# Antibody variants against a bacterial DUF5615 domain-containing protein

The target is a bacterial DUF5615 domain-containing protein, possibly just one domain of it.

Target sequence: MRILADENIDAQLVLELRNLGEDVVFIAELNPGIKDQEVFDIASVEKRILLTSDKDFGEIVFRQKKITEGVILLRLSGLSISNKISKLLTLIKDHKPEIPHSFSVVTKNNIRIRRR

The binder is an antibody Fv, with heavy and light variable domains.

Starting design: VH: QVQLVQSGAEVKKPGSSVKVSCKASGYTFTSYYIHWVRQAPGQGLEWMGEINPSFNATDYNQRFKGRVTITADESTSTAYMELSSLRSEDTAVYYCARWLSRTNNGFAIWGQGTLVTVSS VL: DIVMTQTPLSLSVTPGQPASISCRSSQSPPPDVFYVELHWYLQKPGQSPQLLIYEGLNRFSGVPDRFSGSGSGTDFTLKISRVEAEDVGVYYCMQQTNLSYTFGQGTKLEIK

Modelled complex:
């Protein structure tokens, strides 16, 4: 998958996604503190799924069709980095074909996916 | 320092409207939702609604049956909550609130509260 | 609508003793709810509410480690391992979903 990781994503999660062969652009490496419009432009031009931990940003940009390739929302605060990696990899392993054009939420307890 | 400062107390008659302001400072106003929560005397907390100032996107607690309108003015970093068709049971302290951070939710920032008294 | 029920509604505790407050939702999350997160607040007399625990487990900055949150699904608990005089006030849980924000009715904590 082609992924745009928001600056609020742990760098270790980005590394693990890249180790699996996913094409990840990480905003913290590219342009920290960029404006929301630039995030939309990168996602649109490069056909990337947004990966974020920001609930409000993820929901509104998907609902307003600002990022149409899809959104992955992580709600994993308080978990160890190894547990966060495990939850994210479960999404990729078990649900990869469902992620494009969907709103996908990974919590401590479950994975929920709504197709657009 | 992140702050939410609200307008002063108001006394209103039944059937009128009230508009409470919430001025934000110490952060980028458009980066966070503003929420409104009220508390009637001796009662618990009740969520009223929210606004995303960047998109002017609102959502409301349906218990207010369309009586609540939440707006935001980016140029003054101020959110507003207007409650119409006031009843005596609308007597309450009205709070604005904001998330802890963009990634960690929970109302960490609260206004000081605005007492609205509805009496004839 | 989801109702959050707190038990007990009132709690009188000898200083140094533990306290426990339960918060239960009226229903399991419906299919269009993607996440359920629970937060705990303390409202001291005459003050705005203050955040204690966010997203189930996380203590807000400056909250003593004698406060802890646990639970999942429909059942959540706030524990105070050793109650102190400054802990007096009303405790609220709040369930947050992608659809709604619902407070419990409150639990008043007093010192015996």
């Amino acid at each position: 998958m082609r992924i745009l990781a928001d600056e609020n994503i742990d760098a270790q999660l980005v590394l693990e996604l890249r180790n699996l062969g996913e094409d990840v652009v990480f905003i913290a490496e590219l342009n920290p503190g960029i404006k929301d419009q630039e995030v939309f432009d990168i996602a649109s031009v490069e056909k990337r799924i947004l990966l974020t931990s920001d609930k409000d940003f993820g929901e509104i940009v998907f609902r307003q069709k600002k990022i149409t390739e899809g959104v992955i929302l992580l709600r994993l605060s308080g978990l160890s980095i190894s547990n966060k990696i495990s939850k994210l990899l479960t999404l990729i392993k078990d649900h990869k074909p469902e992620i494009p054009h969907s709103f996908s939420v990974v919590t401590k307890n479950n994975i929920r996916i709504r197709r657009r | 320092q992140v702050q939410l400062v609200q307008s002063g107390a108001e006394v209103k008659k039944p059937g009128s409207s009230v508009k409470v302001s919430c001025k934000a400072s110490g952060y980028t106003f458009t980066s966070y939702y503003i929420h409104w929560v009220r508390q009637a005397p001796g009662q618990g907390l009740e969520w009223m609604g929210e606004i995303n100032p960047s998109f002017n996107a609102t959502d409301y607690n349906q218990r207010f049956k369309g009586r609540v309108t939440i707006t935001a003015d980016e140029s003054t970093s101020t959110a507003y909550m207007e409650l119409s068709s006031l009843r005596s049971e609308d007597t309450a302290v009205y709070y604005c609130a904001r998330w802890l951070s963009r990634t960690n939710n929970g109302f960490a920032i609260w206004g000081q509260g605005t007492l609205v008294t509805v009496s004839s | 609508d989801i109702v959050m029920t707190q038990t007990p509604l009132s709690l009188s505790v000898t200083p140094g003793q533990p306290a426990s407050i339960s918060c239960r939702s009226s229903q399991s999350p419906p299919p269009d709810v993607f996440y359920v997160e629970l937060h705990w607040y303390l409202q001291k007399p005459g003050q705005s509410p203050q955040l204690l625990i966010y997203e189930g487990l996380n203590r807000f900055s400056g909250v003593p480690d004698r406060f802890s949150g646990s639970g999942s699904g429909t059942d959540f608990t706030l524990k105070i391992s050793r109650v102190e005089a400054e802990d007096v006030g009303v405790y609220y849980c709040m369930q947050q979903t992608n659809l709604s924000y619902t407070f419990g009715q409150g639990t008043k904590l007093e010192i015996k």

The site spans helices carrying Asp56 and Ile60, strands carrying Phe103, Val105, Arg112 and Arg114, and loops carrying Arg75 and Ser77. Binder residues are always marked heavy or light, and all others belong to the target. Numbering runs sequentially along each chain. Every structure and effect below comes from computer predictions and their comparison, not from measurement.

## Candidate 1: heavy Y33E/T103H and light F34E/L57Y

In this variant, the binder's predicted hold on the target is far weaker. In the starting design, heavy Tyr33 rests on Asp56, heavy Thr103 on Asn8 and Ser53, and light Phe34 on the strand residues, while light Leu57 grazes Lys108. The variant cannot be placed reliably. A charge beside nonpolar Phe103 and Val105 may be costly, but any of the four mutations could contribute.

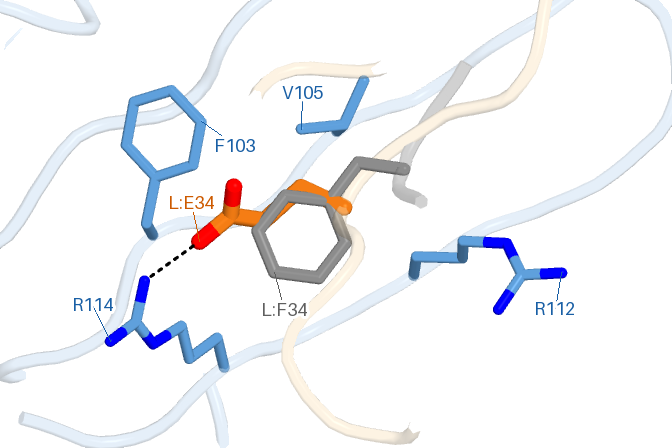
Light F34E, with the old side chain gray, the new one orange, and target Phe103, Val105, Arg112 and Arg114 blue. Only one of the repeated predictions is pictured each time, with dashes for its possible hydrogen bonds; a bond that most other predictions lack is treated as absent in the text.

## Candidate 2: heavy N104L and light E37Q/L57Q/N98Y

This variant's computed affinity, compared with that of the running best, is far lower. Light Glu37 forms a salt bridge with Arg75, whereas the other three original residues only brush the target. The new arrangement is uncertain, but glutamine lacks the charge for that bridge, making light E37Q a plausible cause.

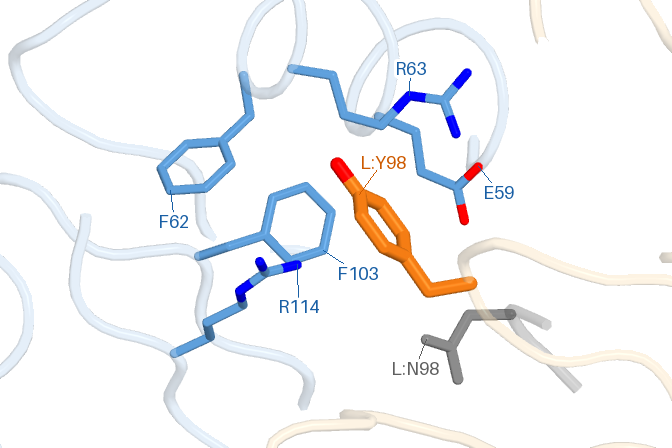
Light N98Y with target Glu59, Phe62 and Arg63.

## Candidate 3: heavy W99V

The predicted effect of heavy W99V on binding is negative. Heavy Trp99 hydrogen-bonds to Asp56, and valine's short side chain has no donor. Losing that bond probably matters, although the variant yields no dependable complex to inspect.

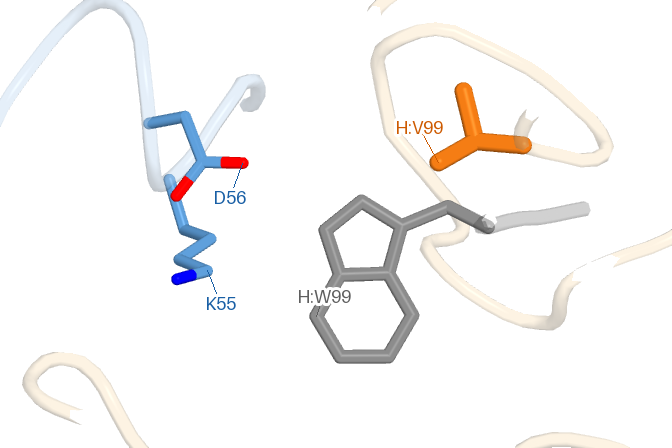
Heavy W99V with target Lys55 and Asp56.

## Candidate 4: light D32E/Y35V

Carrying light D32E/Y35V, the binder is expected to attach far less firmly. Light Asp32 has no steady partner, but light Tyr35 lies against Lys55 and Val105 and hydrogen-bonds to Glu59. The new contacts are unresolved, though valine may be too short to replace the ring.

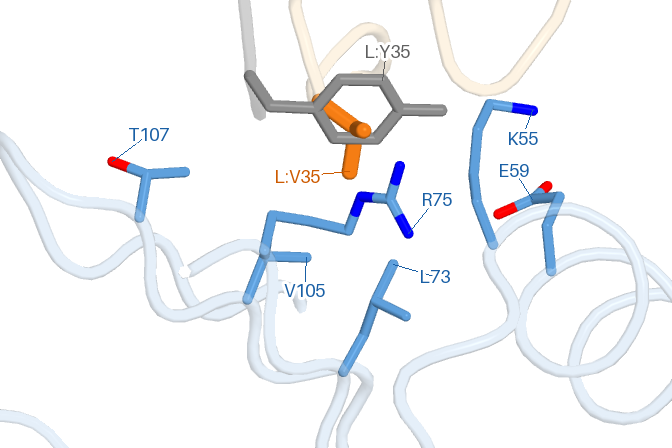
Light Y35V with target Lys55, Glu59 and Val105.

## Candidate 5: heavy Y33N/A57V

Modelling heavy Y33N/A57V suggests much better binding, and this becomes the running best. Heavy Asn33 sits against Asp56, as the tyrosine does, while heavy position 57 shifts its contact from Ile60 to Gln64. A compact amide may suit the aspartate better than a bulky ring. Still, these contacts do not fully explain the gain or divide it between the mutations.

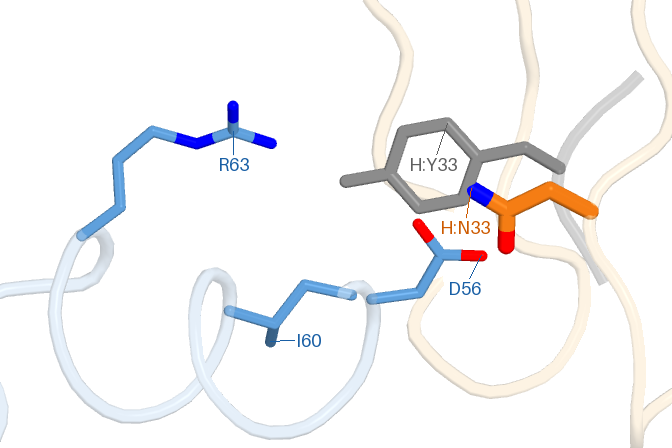
Heavy Y33N with target Asp56, Ile60 and Arg63.

## Candidate 6: light F34L

The light F34L variant, set against the running best, is a stronger predicted binder, and the mutation is kept. Light Phe34 touches Phe103, Val105 and Arg114 in the preceding design. Leucine retains these and also reaches Arg112, suggesting that a branched hydrophobic side chain fits this surface better than a flat ring.

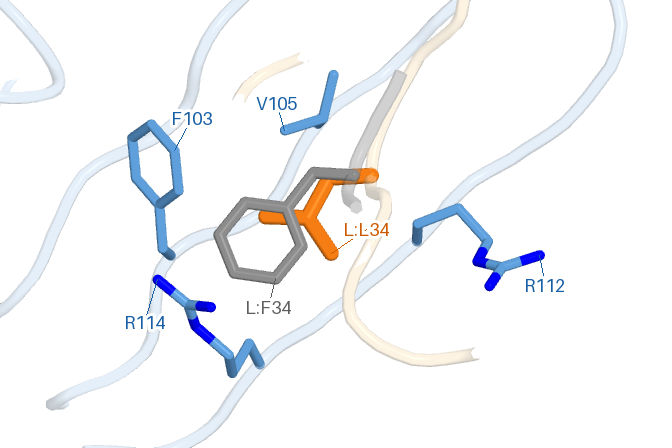
Light F34L with target Phe103, Val105, Arg112 and Arg114.

## Candidate 7: heavy N33A/R102K/N104Q and light Q96E

In this variant, the modelled hold on the target is weaker. Heavy Lys102 preserves the arginine's salt bridges to Asp36 and Asp54, and heavy Gln104 and light Glu96 remain marginal. However, heavy Ala33 loses the hydrogen bond that asparagine makes to Asp56 in the running best, and heavy Asn105 loses its bond to Arg75. Those losses may explain the decline.

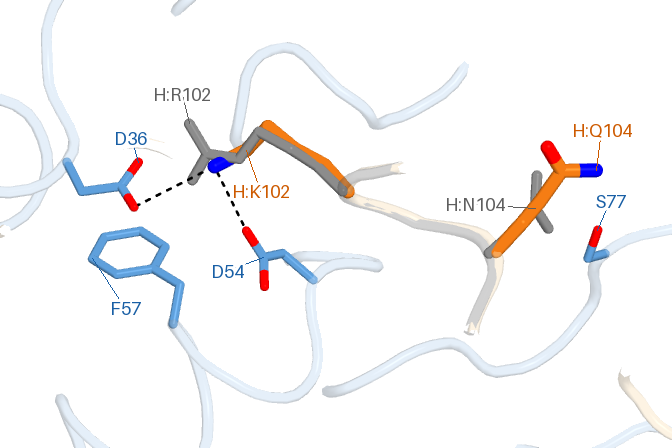
Heavy R102K/N104Q with target Asp36, Asp54 and Ser77.

## Candidate 8: light E55W

The predicted affinity of light E55W is far lower than that of the running best. Light Glu55 pairs with Arg75 and hydrogen-bonds to Ser77. Tryptophan gives no trustworthy placement, plausibly because it removes the charge and crowds this polar loop.

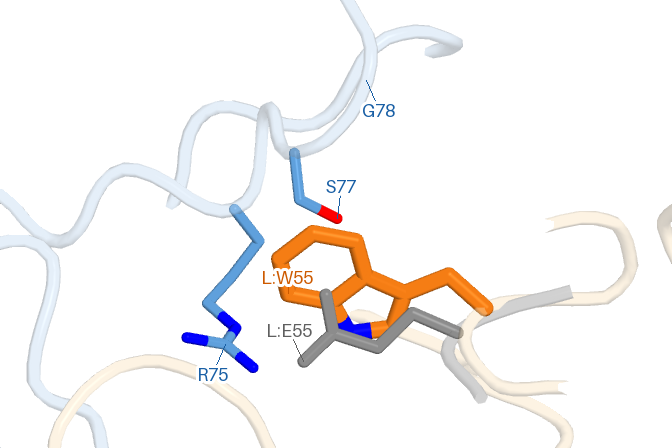
Light E55W laid onto the earlier design's pose, with target Arg75, Ser77 and Gly78.

## Candidate 9: heavy N105F and light L34R

The computed effect of this pair on binding is strongly negative. Heavy Asn105 hydrogen-bonds to Arg75, which a phenylalanine side chain cannot do. Light Leu34 covers the strand patch, where an arginine could be repelled by Arg112 and Arg114. Without a reliable structure, both explanations remain inferences.

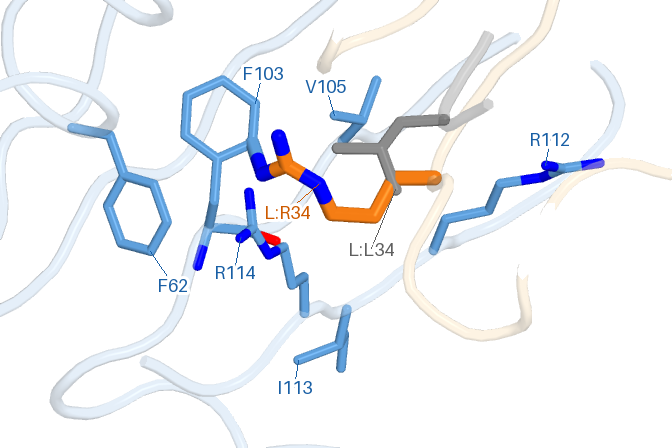
Light L34R with target Phe103, Val105, Arg112 and Arg114.

## Candidate 10: heavy N33F

Carrying heavy N33F, the binder is predicted to attach far less firmly. The ring touches Asp56 and Ile60 but gives up the hydrogen bond to Asp56. Nearby, heavy Phe55 loses Phe40, heavy Val57 loses Ile60, and heavy Asp59 loses its salt bridge to Arg63. A ring here seems to disturb its neighbours, consistent with the gain in the candidate that removes the tyrosine.

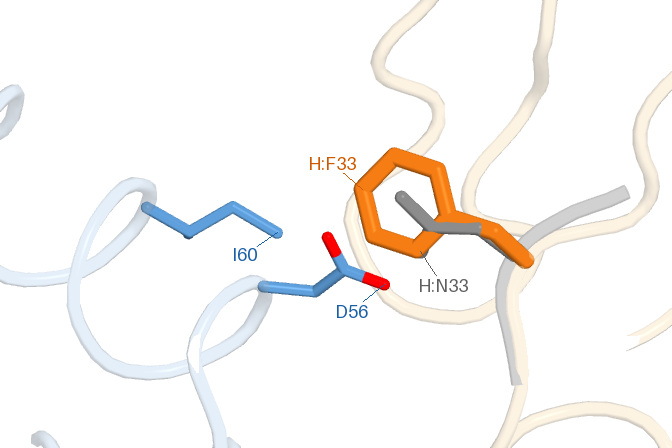
Heavy N33F with target Asp56 and Ile60.

## Candidate 11: heavy E50L and light Y101W

Modelling this pair suggests much poorer binding. Heavy Leu50 removes a negative charge close to Asp56 but makes no steady contact. Light Trp101 only grazes Lys55, to which the tyrosine hydrogen-bonds. Relieving a likely repulsion apparently cannot offset the pair's costs, even with a new bond from heavy Asn104 to Ser77.

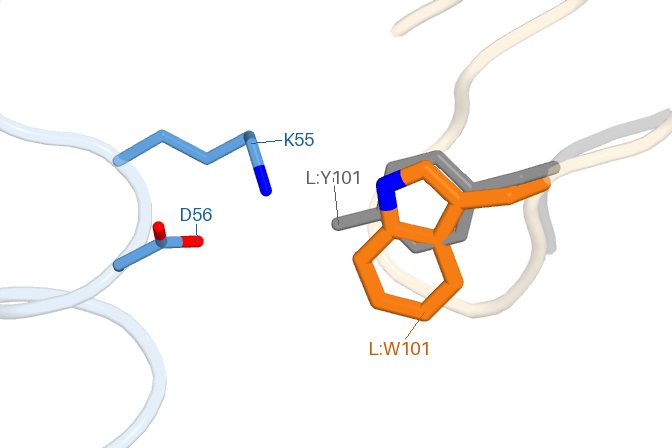
Light Y101W with target Lys55 and Asp56.

## Candidate 12: heavy N52I

The heavy N52I variant, set against the running best, is a far weaker predicted binder. Isoleucine keeps the contact with Ile60 and adds Asp56. However, heavy Trp99 trades its hydrogen bond to Asp56 for packing against Lys55 and Asp56, and heavy Asp59 loses its bridge to Arg63. Covering a carboxylate while removing its bonding partner is probably costly.

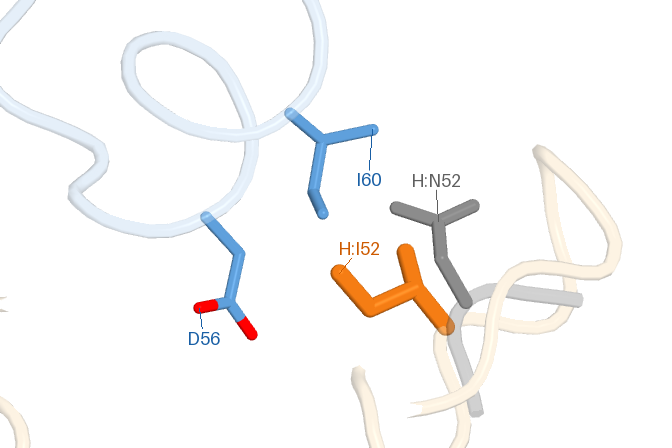
Heavy N52I with target Asp56 and Ile60.

## Candidate 13: heavy N104R and light Y35F/G56E/L57D

In this variant, the predicted hold is stronger, and all four mutations enter the running best. Light Glu56 and light Asp57 both form salt bridges with Lys108, from positions with little or no previous contact, and light Glu55 gains a backbone hydrogen bond to it. Light Phe35 keeps the ring's contacts with Lys55 and Val105, while heavy Arg104, like the asparagine, only brushes Ser77. Charge pairing is the likeliest source of the gain, though no mutation is isolated.

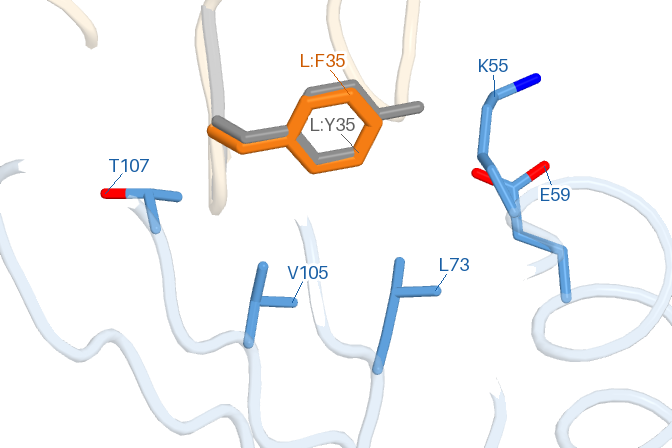
Light Y35F with target Lys55, Glu59 and Val105.

## Candidate 14: heavy N105E and light P31E/D32W/E37Y

This variant's computed affinity is far lower than that of the running best. Beforehand, light Pro31 makes a backbone hydrogen bond to Arg112 and light Glu37 pairs with Arg75, while the other two positions make only glancing contact. The variant has no well-defined placement, and losing the Arg75 salt bridge is one possible reason.

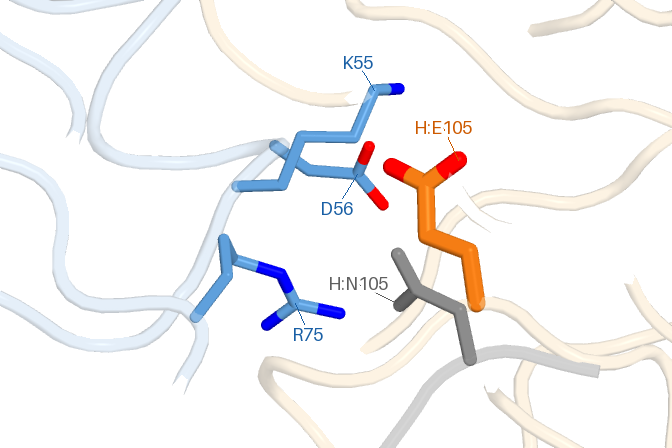
Heavy N105E laid onto the earlier design's pose, with target Lys55, Asp56 and Arg75.

## Candidate 15: heavy F55L/D59N/R104L and light E37D

The predicted effect of these mutations is strongly negative. Heavy Phe55 spans Asp36, Gln37, Phe40, Phe57 and Ile60, but leucine reaches only the first two. Heavy Asn59 loses the bridge to Arg63, whereas light Asp37 still pairs with Arg75 and heavy Leu104 stays peripheral. Other contacts come and go, so lost hydrophobic packing and charge pairing are only the probable causes.

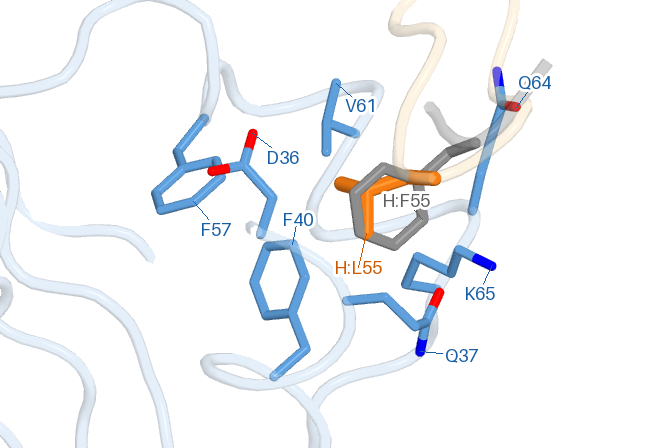
Heavy F55L with target Asp36, Gln37, Phe40 and Phe57.

## Candidate 16: heavy N52L/N105S and light Q96E/N98H

Carrying these mutations, the binder is expected to attach far less firmly. Heavy Asn52 rests on Ile60, and the other three original residues merely skim the target. No reliable complex emerges, so the contacts leave the cause open, although heavy Leu52 may share the difficulty seen with isoleucine.

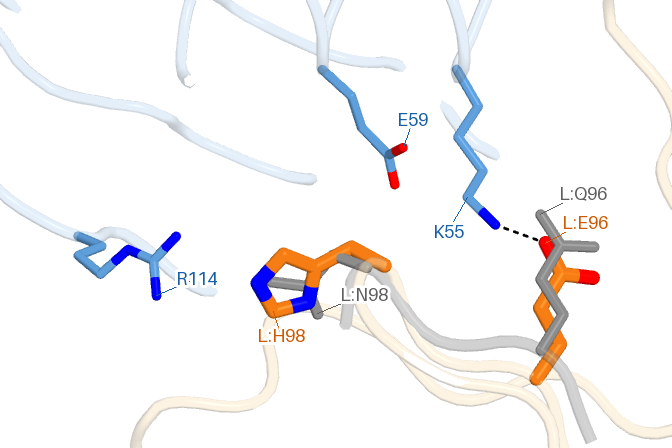
Light Q96E/N98H with target Lys55, Glu59 and Arg114.

## Candidate 17: heavy E50F/T103S and light E56Y/Q96W

Modelling this variant suggests much poorer binding. Heavy Ser103 keeps the backbone hydrogen bond to Arg75 but loses threonine's packing against Asn8 and Ser53. Light Tyr56 forfeits the bridge to Lys108, and light Glu55 loses its bond there too. Heavy Phe50 removes the charge near Asp56 without finding a partner. New packing, of light Trp96 on Lys55 and light Phe35 on Leu73, apparently does not compensate.

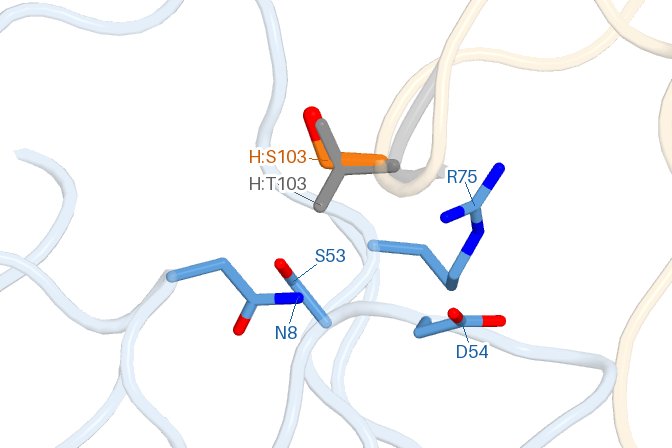
Heavy T103S with target Asn8, Ser53 and Arg75.

## The final design and what the target wants

The overall best is candidate 13, which carries heavy Y33N/A57V/N104R and light F34L/Y35F/G56E/L57D. It is predicted to bind far better than the starting design, and its interface is modelled with confidence.

Final design: VH: QVQLVQSGAEVKKPGSSVKVSCKASGYTFTSYNIHWVRQAPGQGLEWMGEINPSFNVTDYNQRFKGRVTITADESTSTAYMELSSLRSEDTAVYYCARWLSRTRNGFAIWGQGTLVTVSS VL: DIVMTQTPLSLSVTPGQPASISCRSSQSPPPDVLFVELHWYLQKPGQSPQLLIYEEDNRFSGVPDRFSGSGSGTDFTLKISRVEAEDVGVYYCMQQTNLSYTFGQGTKLEIK

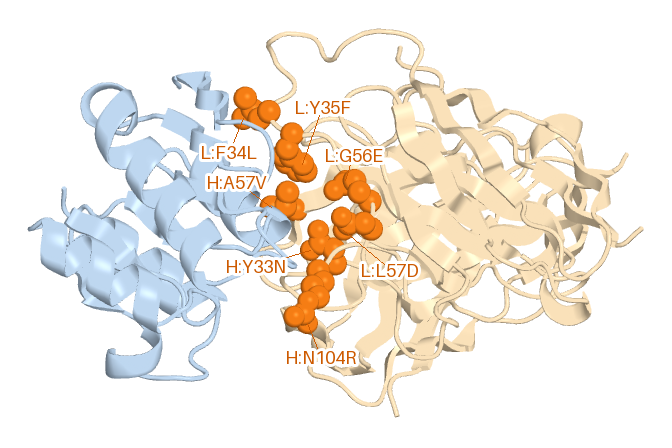
The final complex, with the target pale blue, the binder pale orange, and side chains that differ from the start as orange spheres.

Around target Asp56, the predictions favor side chains able to hydrogen-bond: compact asparagines at heavy 33 and 52, and tryptophan at heavy 99. On the strands, they favor leucine at light 34, and beside Arg75, glutamate at light 55. Single mutations support each of these choices.

Combined mutations give less direct support for aromatic rings at heavy 55 and light 35, threonine at heavy 103, and tyrosine at light 101. They also point to acidic partners for the target's positive charges: light 37 for Arg75, light 56 and 57 for Lys108, and heavy 59 for Arg63. In the opposite pairing, either arginine or lysine at heavy 102 bridges to Asp36 and Asp54.

The predictions disfavor a ring at heavy 33, a branched hydrophobic residue at heavy 52 or 99, tryptophan at light 55, and probably either charge at light 34. Extra packing tends not to pay when it costs existing hydrogen bonds and salt bridges.